The starting design was a 76-residue helical minibinder directed against the sporulation initiation factor Spo0A C-terminal domain-containing protein of a Clostridiales bacterium.

Target sequence: MHMRNSYATAVSLGGNTSKCGYSYLASSGEIIVGLGYFPRNELNEKVYKPVAAIYRTKPHLVAREIARAVEEIWEHGDRERLRDVLGHKIIDKPTPAEVMQALANYIAEGERVIM

Starting binder: MSIFSPETYRKMAEKAEKLIEEARSNGTSLEDVIKEVRKALSEAEEKIKSGENTEEAILEYRMLLYQLIILMLLIN

Predicted complex (target, then binder):
Amino acid sequence: MHMRNSYATAVSLGGNTSKCGYSYLASSGEIIVGLGYFPRNELNEKVYKPVAAIYRTKPHLVAREIARAVEEIWEHGDRERLRDVLGHKIIDKPTPAEVMQALANYIAEGERVIM
Amino acid sequence: MSIFSPETYRKMAEKAEKLIEEARSNGTSLEDVIKEVRKALSEAEEKIKSGENTEEAILEYRMLLYQLIILMLLIN
């Protein structure tokens, strides 16, 4: 029903949302929705490079800052909100890939499943 | 991007091409156009972060993000 915004969703996960990894995480979700599939073995080419171009930075820094944002969400964020976005019970800290894929599925709800 | 209709994507691409043409005719560098769109995106992000989570603010963020993606595709 409601349009889901990737940046609003990312910051709703809590923690220190001033970290640039939140912006990178949000844009990664939008890019993955646009691809229509999760590029598991192509993350650098299909996600990190485009995000790096958007924010005028390097792909390896994008990957690092996304990982730091996921760590921040886990340590200081809203675990219940994270569960909502992931769509399942949380047993262990999710990987950056799992969070990016879940974010993409969350914002694409009602259209397609990102596999 | 399946969130927008094909017509909406076409309009975004048309706007991006227009920005490039206007920059060329005005002598403005394409880098400066991209820099201005990046600045607008950053401002839209700050609005959302500060609690201005209106539908208008959220839509603006999405439109600017897609604008940048399309601009980057067009210059490649």

The binder met the target mainly through its second and third helices. Helix 2 reached target Y7, S23 and A53 through R56, while helix 3 ran from the target's N-terminal loop past S27 and E30 to I54. All structures and binding effects described here were computed, not measured.

## Variant 1: L41F

Binder L41, in helix 2, packed against target Y55. With phenylalanine there, predicted affinity rose sharply. F41 contacted both I54 and Y55 of the target, suggesting that the larger ring filled this hydrophobic patch better. The pose also shifted: binder K49 and N53 gained hydrogen bonds to target S23 and N5, while binder E45 and I58 lost theirs to those residues. This variant became the running best.

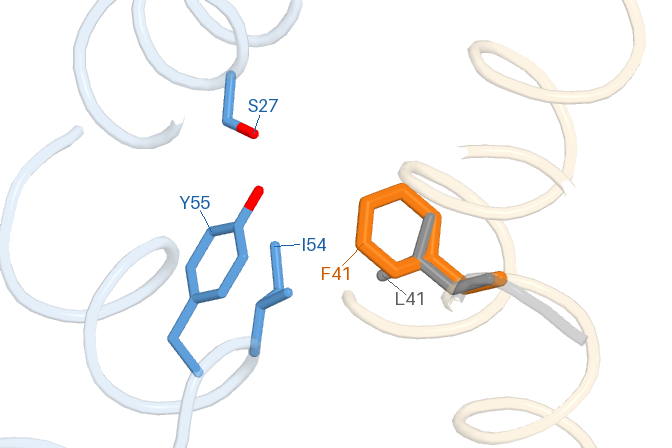
L41F near target S27, I54 and Y55, with the old binder overlaid on the new pose (old side chain gray, new orange, target blue). Here and below, any dashes link polar atoms that lie close in one sampled model; some don't hold up in repeat predictions, and the text doesn't count them.

## Variant 2: E45L+R62I

Binder E45, in helix 2, hydrogen-bonded to target Y55. R62, in helix 3, formed a salt bridge with target E30 and a hydrogen bond to the target R4 backbone. The pair of mutations was computed to be strongly unfavorable. Both aliphatic replacements still packed against the target but made none of these polar interactions, and either loss could have been responsible.

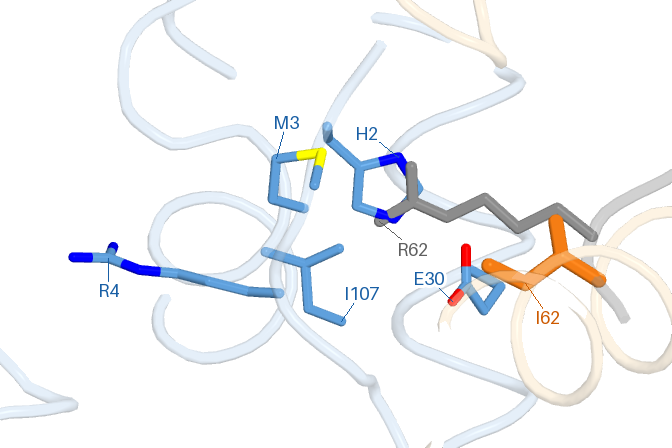
R62I near target M3, R4 and E30.

## Variant 3: E45K

This mutation reversed the charge of the binder residue that packed on and hydrogen-bonded to target Y55. Predicted affinity fell steeply, and no reliable pose emerged. Lysine cannot accept a hydrogen bond from a tyrosine hydroxyl as glutamate can, which may explain the result.

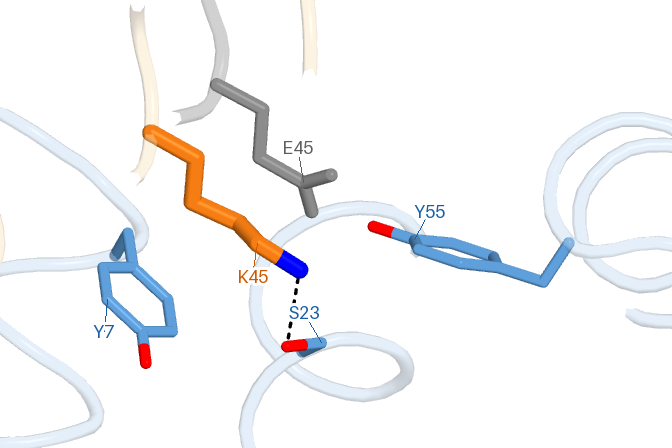
E45K near target Y7, S23 and Y55.

## Variant 4: Y61W+Y66K

In helix 3, binder Y61 hydrogen-bonded to target S27, and Y66 to the target backbone at E30, I31 and G34. Replacing both was predicted to destabilize the complex greatly. In a shifted pose, W61 lay against target Y7 and A26, and K66 found no stable partner. Losing the tyrosine hydrogen bonds probably mattered, though the two effects could not be separated.

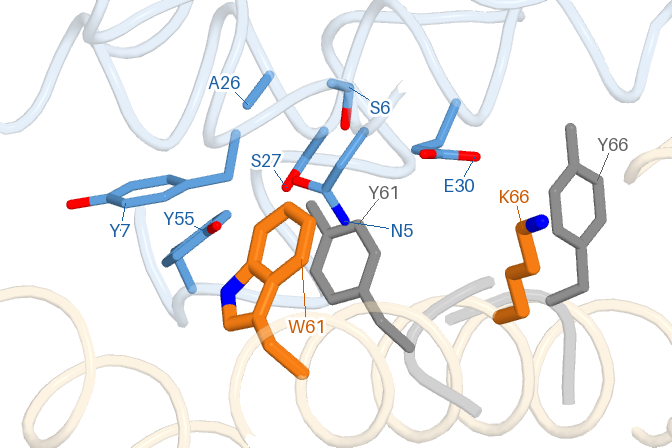
Y61W+Y66K near target Y7, A26, S27 and E30.

## Variant 5: R62Q

Glutamine replaced the binder arginine that linked target E30 and the R4 backbone. Predicted affinity decreased. Q62 still hydrogen-bonded to target E30, but a shorter, neutral side chain apparently could not make up for the salt bridge and backbone contact.

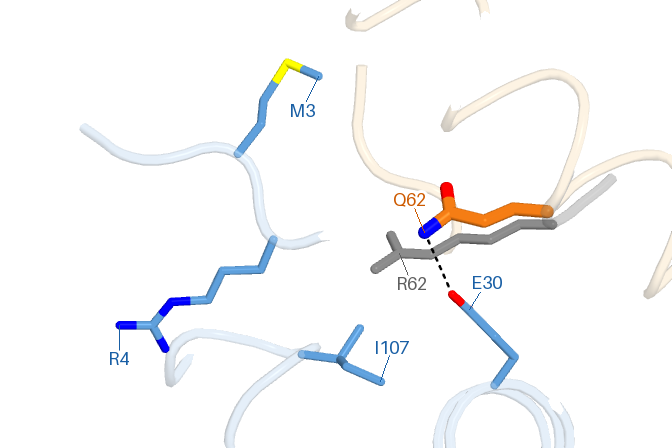
R62Q near target M3, R4 and E30.

## Variant 6: F4Y+Y61N

Binder F4, in the N-terminal loop, hydrogen-bonded through its backbone to target R112, while Y61 contacted target S27 and E30. The predicted affinity of the double mutant dropped sharply. The binder could not be placed with confidence, so contacts offered no explanation. Losing the large ring at position 61 was one possible cause.

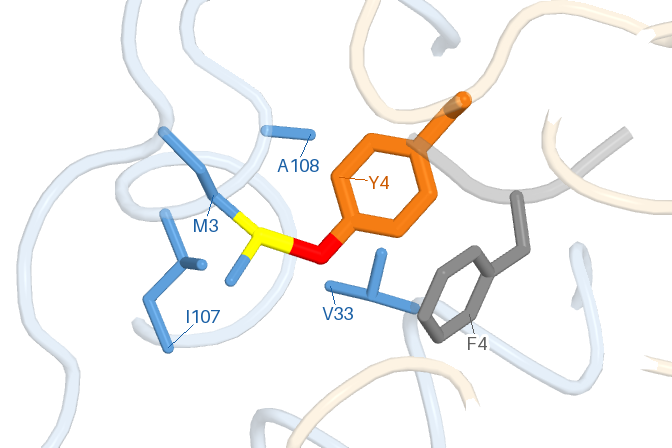
F4Y near target M3, V33 and I107.

## Variant 7: I48V

Binder I48, in helix 2, rested against target Y7. Shortening it to valine left predicted affinity essentially unchanged. V48 only grazed target N5 and Y7, which suggested that close packing here contributed little. The running best kept isoleucine.

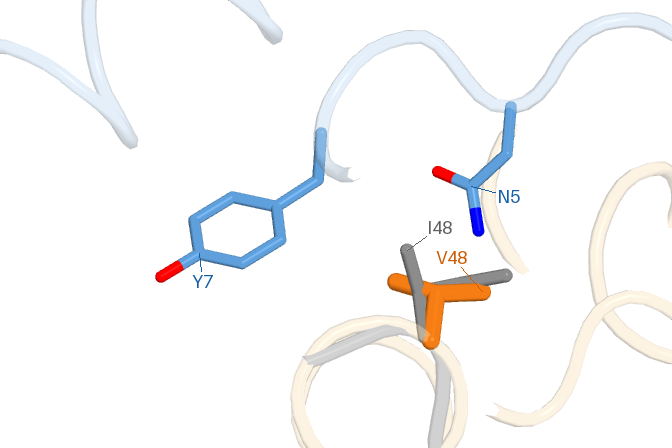
I48V near target N5 and Y7.

## Variant 8: S2I+F4Y

In the binder's N-terminal loop, S2 hydrogen-bonded to target E111, and the F4 backbone to target R112. This combination was computed to be unfavorable. I2 made no lasting contact, Y4 packed against target V33, and binder Y66 lost its hold on target I31. Isoleucine lacks a hydroxyl to offer a carboxylate, a plausible but unisolated cause.

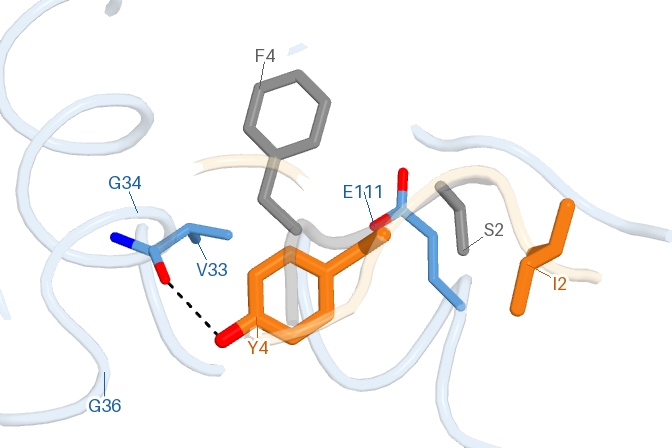
S2I+F4Y near target V33, G34 and E111, with the old binder overlaid on the new pose.

## Variant 9: E55N

Binder E55, early in helix 3, packed against target M3. Asparagine brought a large fall in predicted affinity and left the pose uncertain. That modest contact did not explain so large an effect, although asparagine's poor helix propensity may have contributed.

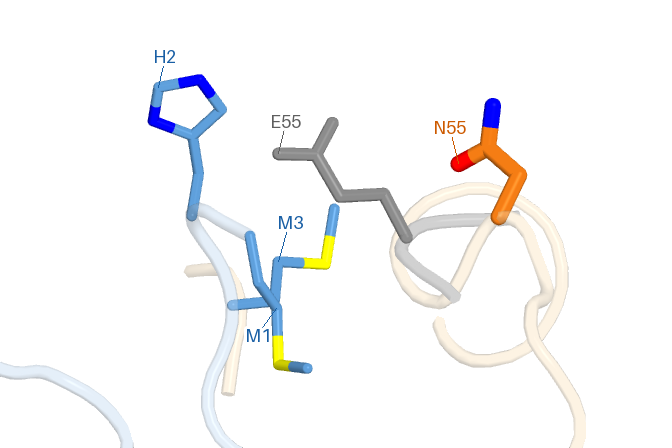
E55N near target M1, H2 and M3, with the variant overlaid on the earlier pose.

## Variant 10: M1Y+Y66R

Binder M1 merely brushed target M3, whereas Y66 lay on target E30, I31 and G34 and bonded to their backbone. Together the mutations lowered predicted affinity. Y1 grazed target K46, and R66 made only faint contacts around target E30. Flexible arginine may have been a poor substitute for a flat ring against the helix.

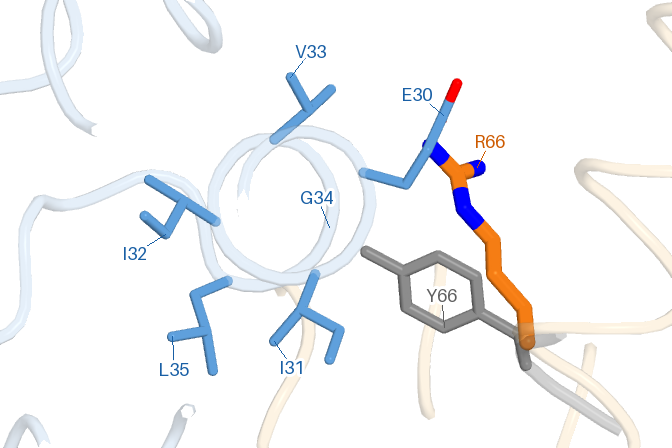
Y66R near target E30, I31, V33 and G34.

## Variant 11: R38L

Binder R38, in helix 2, hydrogen-bonded to the backbone of target A53 and I54, close to the like charge of target R56. Leucine was predicted to destabilize the complex. L38 packed on target I54 but could not donate those bonds, which seemingly outweighed any relief from charge repulsion.

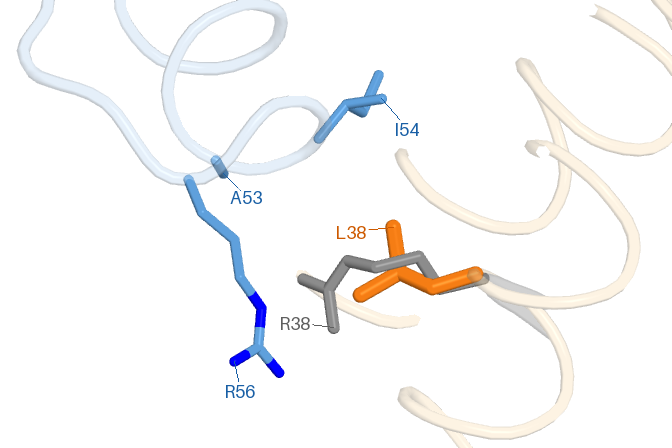
R38L near target A53, I54 and R56.

## Variant 12: E45D+R62D

These mutations shortened binder E45, the partner of target Y55, and reversed the charge of R62, the partner of target E30. Predicted affinity decreased greatly, with no dependable pose. D45 may have fallen short of the tyrosine, D62 may have repelled the glutamate, or both.

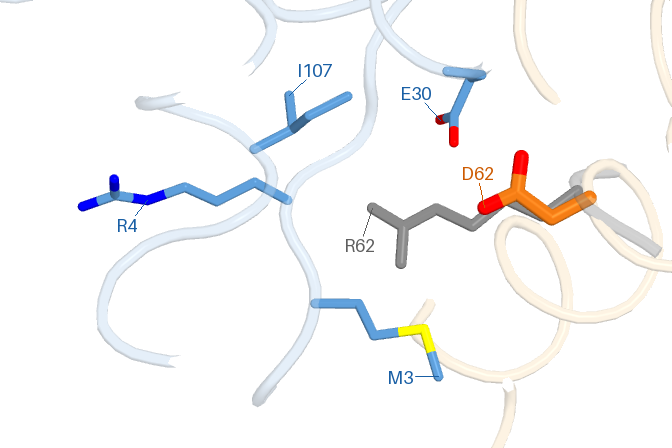
R62D near target M3, R4 and E30, with the variant overlaid on the earlier pose.

## Variant 13: F4Y+L68A

The binder's F4 backbone bonded to target R112, and L68, in helix 3, packed against target I54. Predicted affinity increased. Y4 hydrogen-bonded to target R112, and A68 scarcely reached target I54. Binder S5 gained packing on target V33 and hydrogen bonds to target E111, while Y66 lost contact with target I31.

A better-seated N-terminus may explain the gain, but neither mutation was tested alone, and F4Y had appeared in two unfavorable pairs. Both mutations joined L41F in the running best.

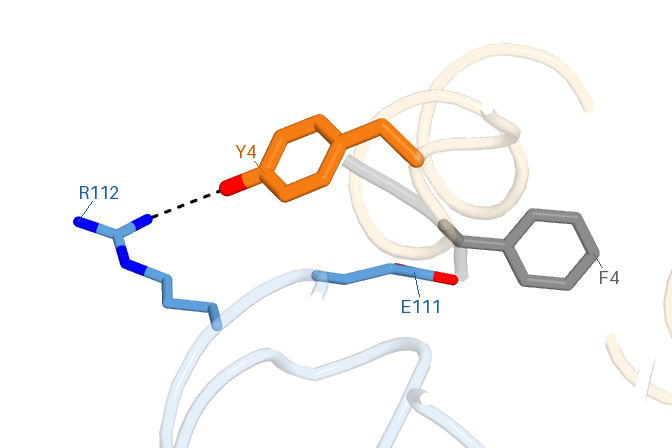
F4Y near target E111 and R112, with the old binder overlaid on the new pose.

## Variant 14: L65I

Binder L65, in the middle of helix 3, packed on target S27 and E30. Its isomer was computed to be highly unfavorable. I65 kept those contacts and added target I31, but binder S5 lost target V33 and E111. Branching nearer the backbone may have disturbed how the helices fitted together.

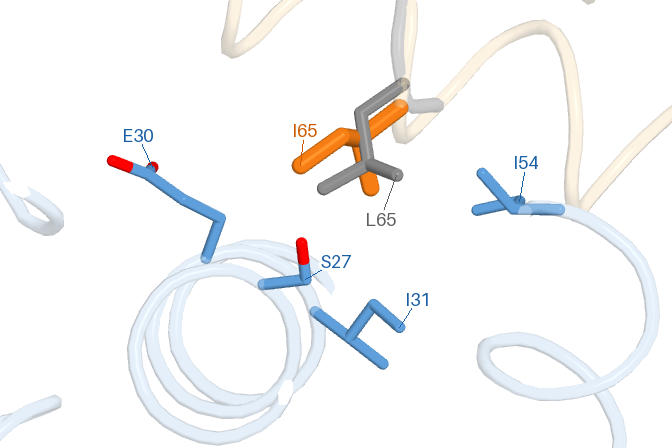
L65I near target S27, E30 and I31.

## Variant 15: I58V+L59R

In helix 3, binder I58 covered target M3, R4 and N5, and L59 packed on target M3. Predicted affinity fell markedly. V58 no longer reached target R4, R59 hardly touched target M3, and the binder's S5 contacts disappeared. Poorer nonpolar cover of the target loop was a possible reason.

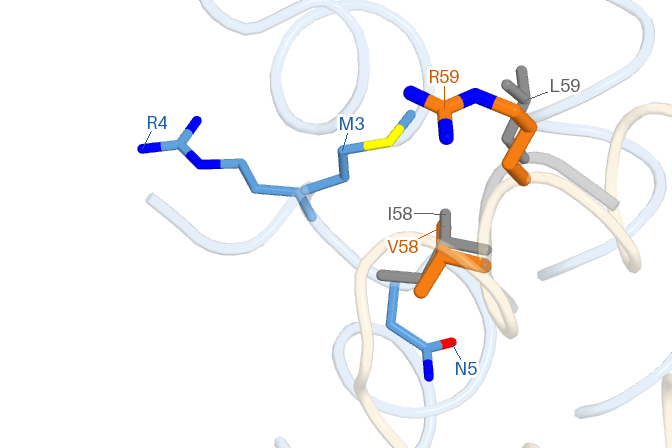
I58V+L59R near target M3, R4 and N5.

## Variant 16: Y66M

Binder Y66 packed on target E30 and G34 and hydrogen-bonded to their backbone. With methionine, predicted affinity declined. M66 only skimmed the target helix, and the binder's S5 contacts were again lost. As with lysine and arginine earlier, a flexible chain seemed unable to replace the ring and its hydroxyl.

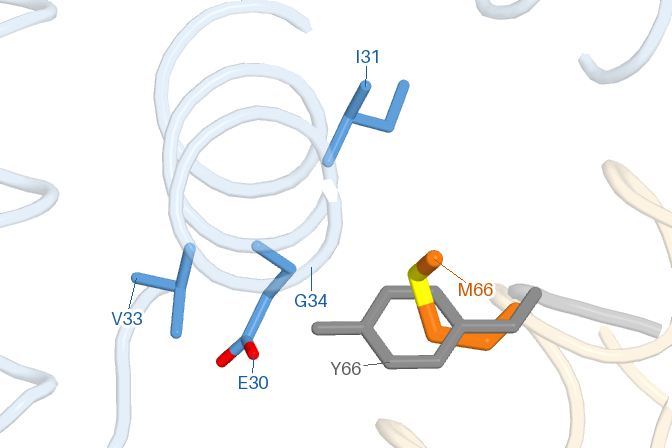
Y66M near target E30, I31 and G34.

## Variant 17: R62V+A68L

Binder R62 formed the salt bridge with target E30, while A68, here returned to leucine, lay just within reach of target I54. The pair was predicted to destabilize the complex severely. L68 regained its packing, but V62 made little contact with target E30, and binder S5 disengaged. The missing salt bridge fitted the earlier results at position 62, although L68 may also have contributed.

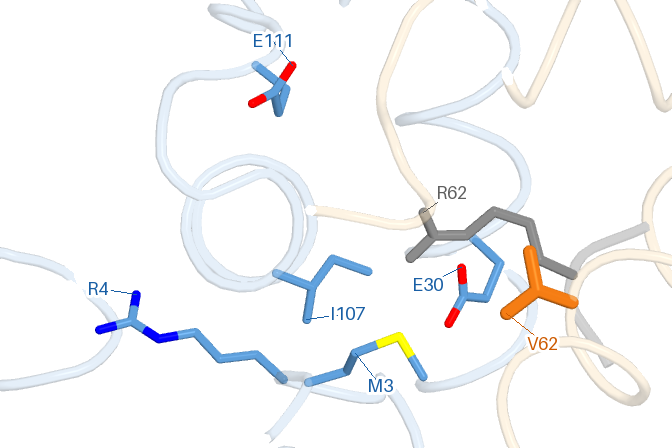
R62V near target R4, E30 and E111.

## Variant 18: L59R

Binder L59, which packed against target M3, was now changed on its own. The decrease in predicted affinity was large, showing that I58V was not needed for such a loss. R59 still packed on target M3, so local contacts explained little. Charge may have been unwelcome beside the methionine. The binder's S5 contacts vanished here too, but their loss after such varied mutations made them hard to interpret.

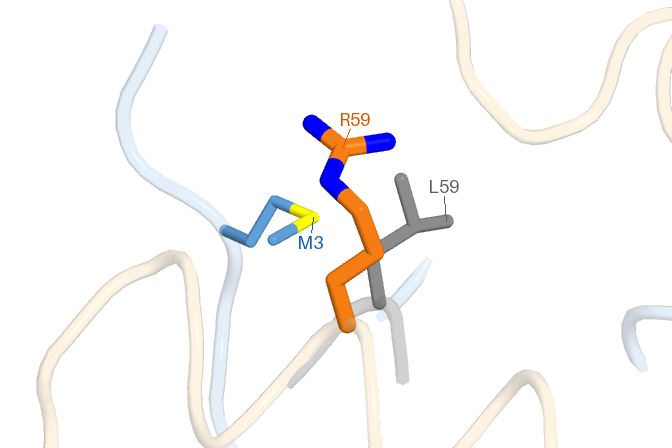
L59R near target M3.

## What the target wants

The best design overall was variant 13, carrying F4Y+L41F+L68A. It had a confidently modelled interface and much higher predicted affinity than the start.

Final binder: MSIYSPETYRKMAEKAEKLIEEARSNGTSLEDVIKEVRKAFSEAEEKIKSGENTEEAILEYRMLLYQAIILMLLIN

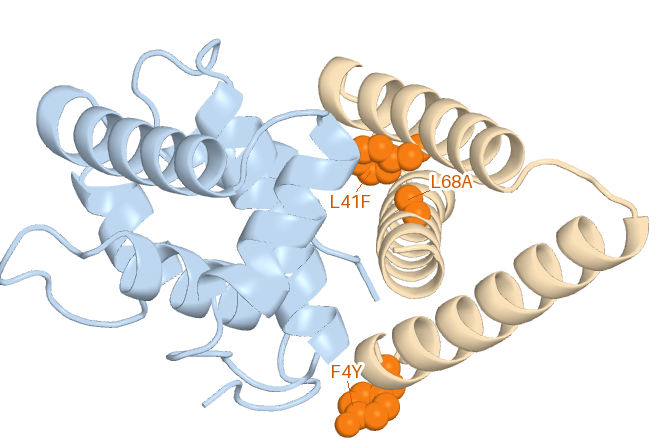
The final complex, with the target pale blue, the binder pale orange and the mutated side chains as orange spheres.

The predictions favored an aromatic ring at binder position 41, against target I54 and Y55, flanked by specific polar contacts: E45 to target Y55 and R38 to the target backbone at A53 and I54. On helix 3, they favored positively charged R62 opposite target E30, Y66 against the target backbone at E30 and G34, leucine at 59 and 65, and glutamate at 55. Support for keeping binder S2, I58 and Y61 came only from double mutants, and Y4 with A68 was favored only as a pair. Position 48 tolerated a smaller side chain.

The predictions disfavored trading the hydrogen-bonding or salt-bridging side chains for aliphatic ones, placing positive charge at 45 or 59, and putting isoleucine at 65.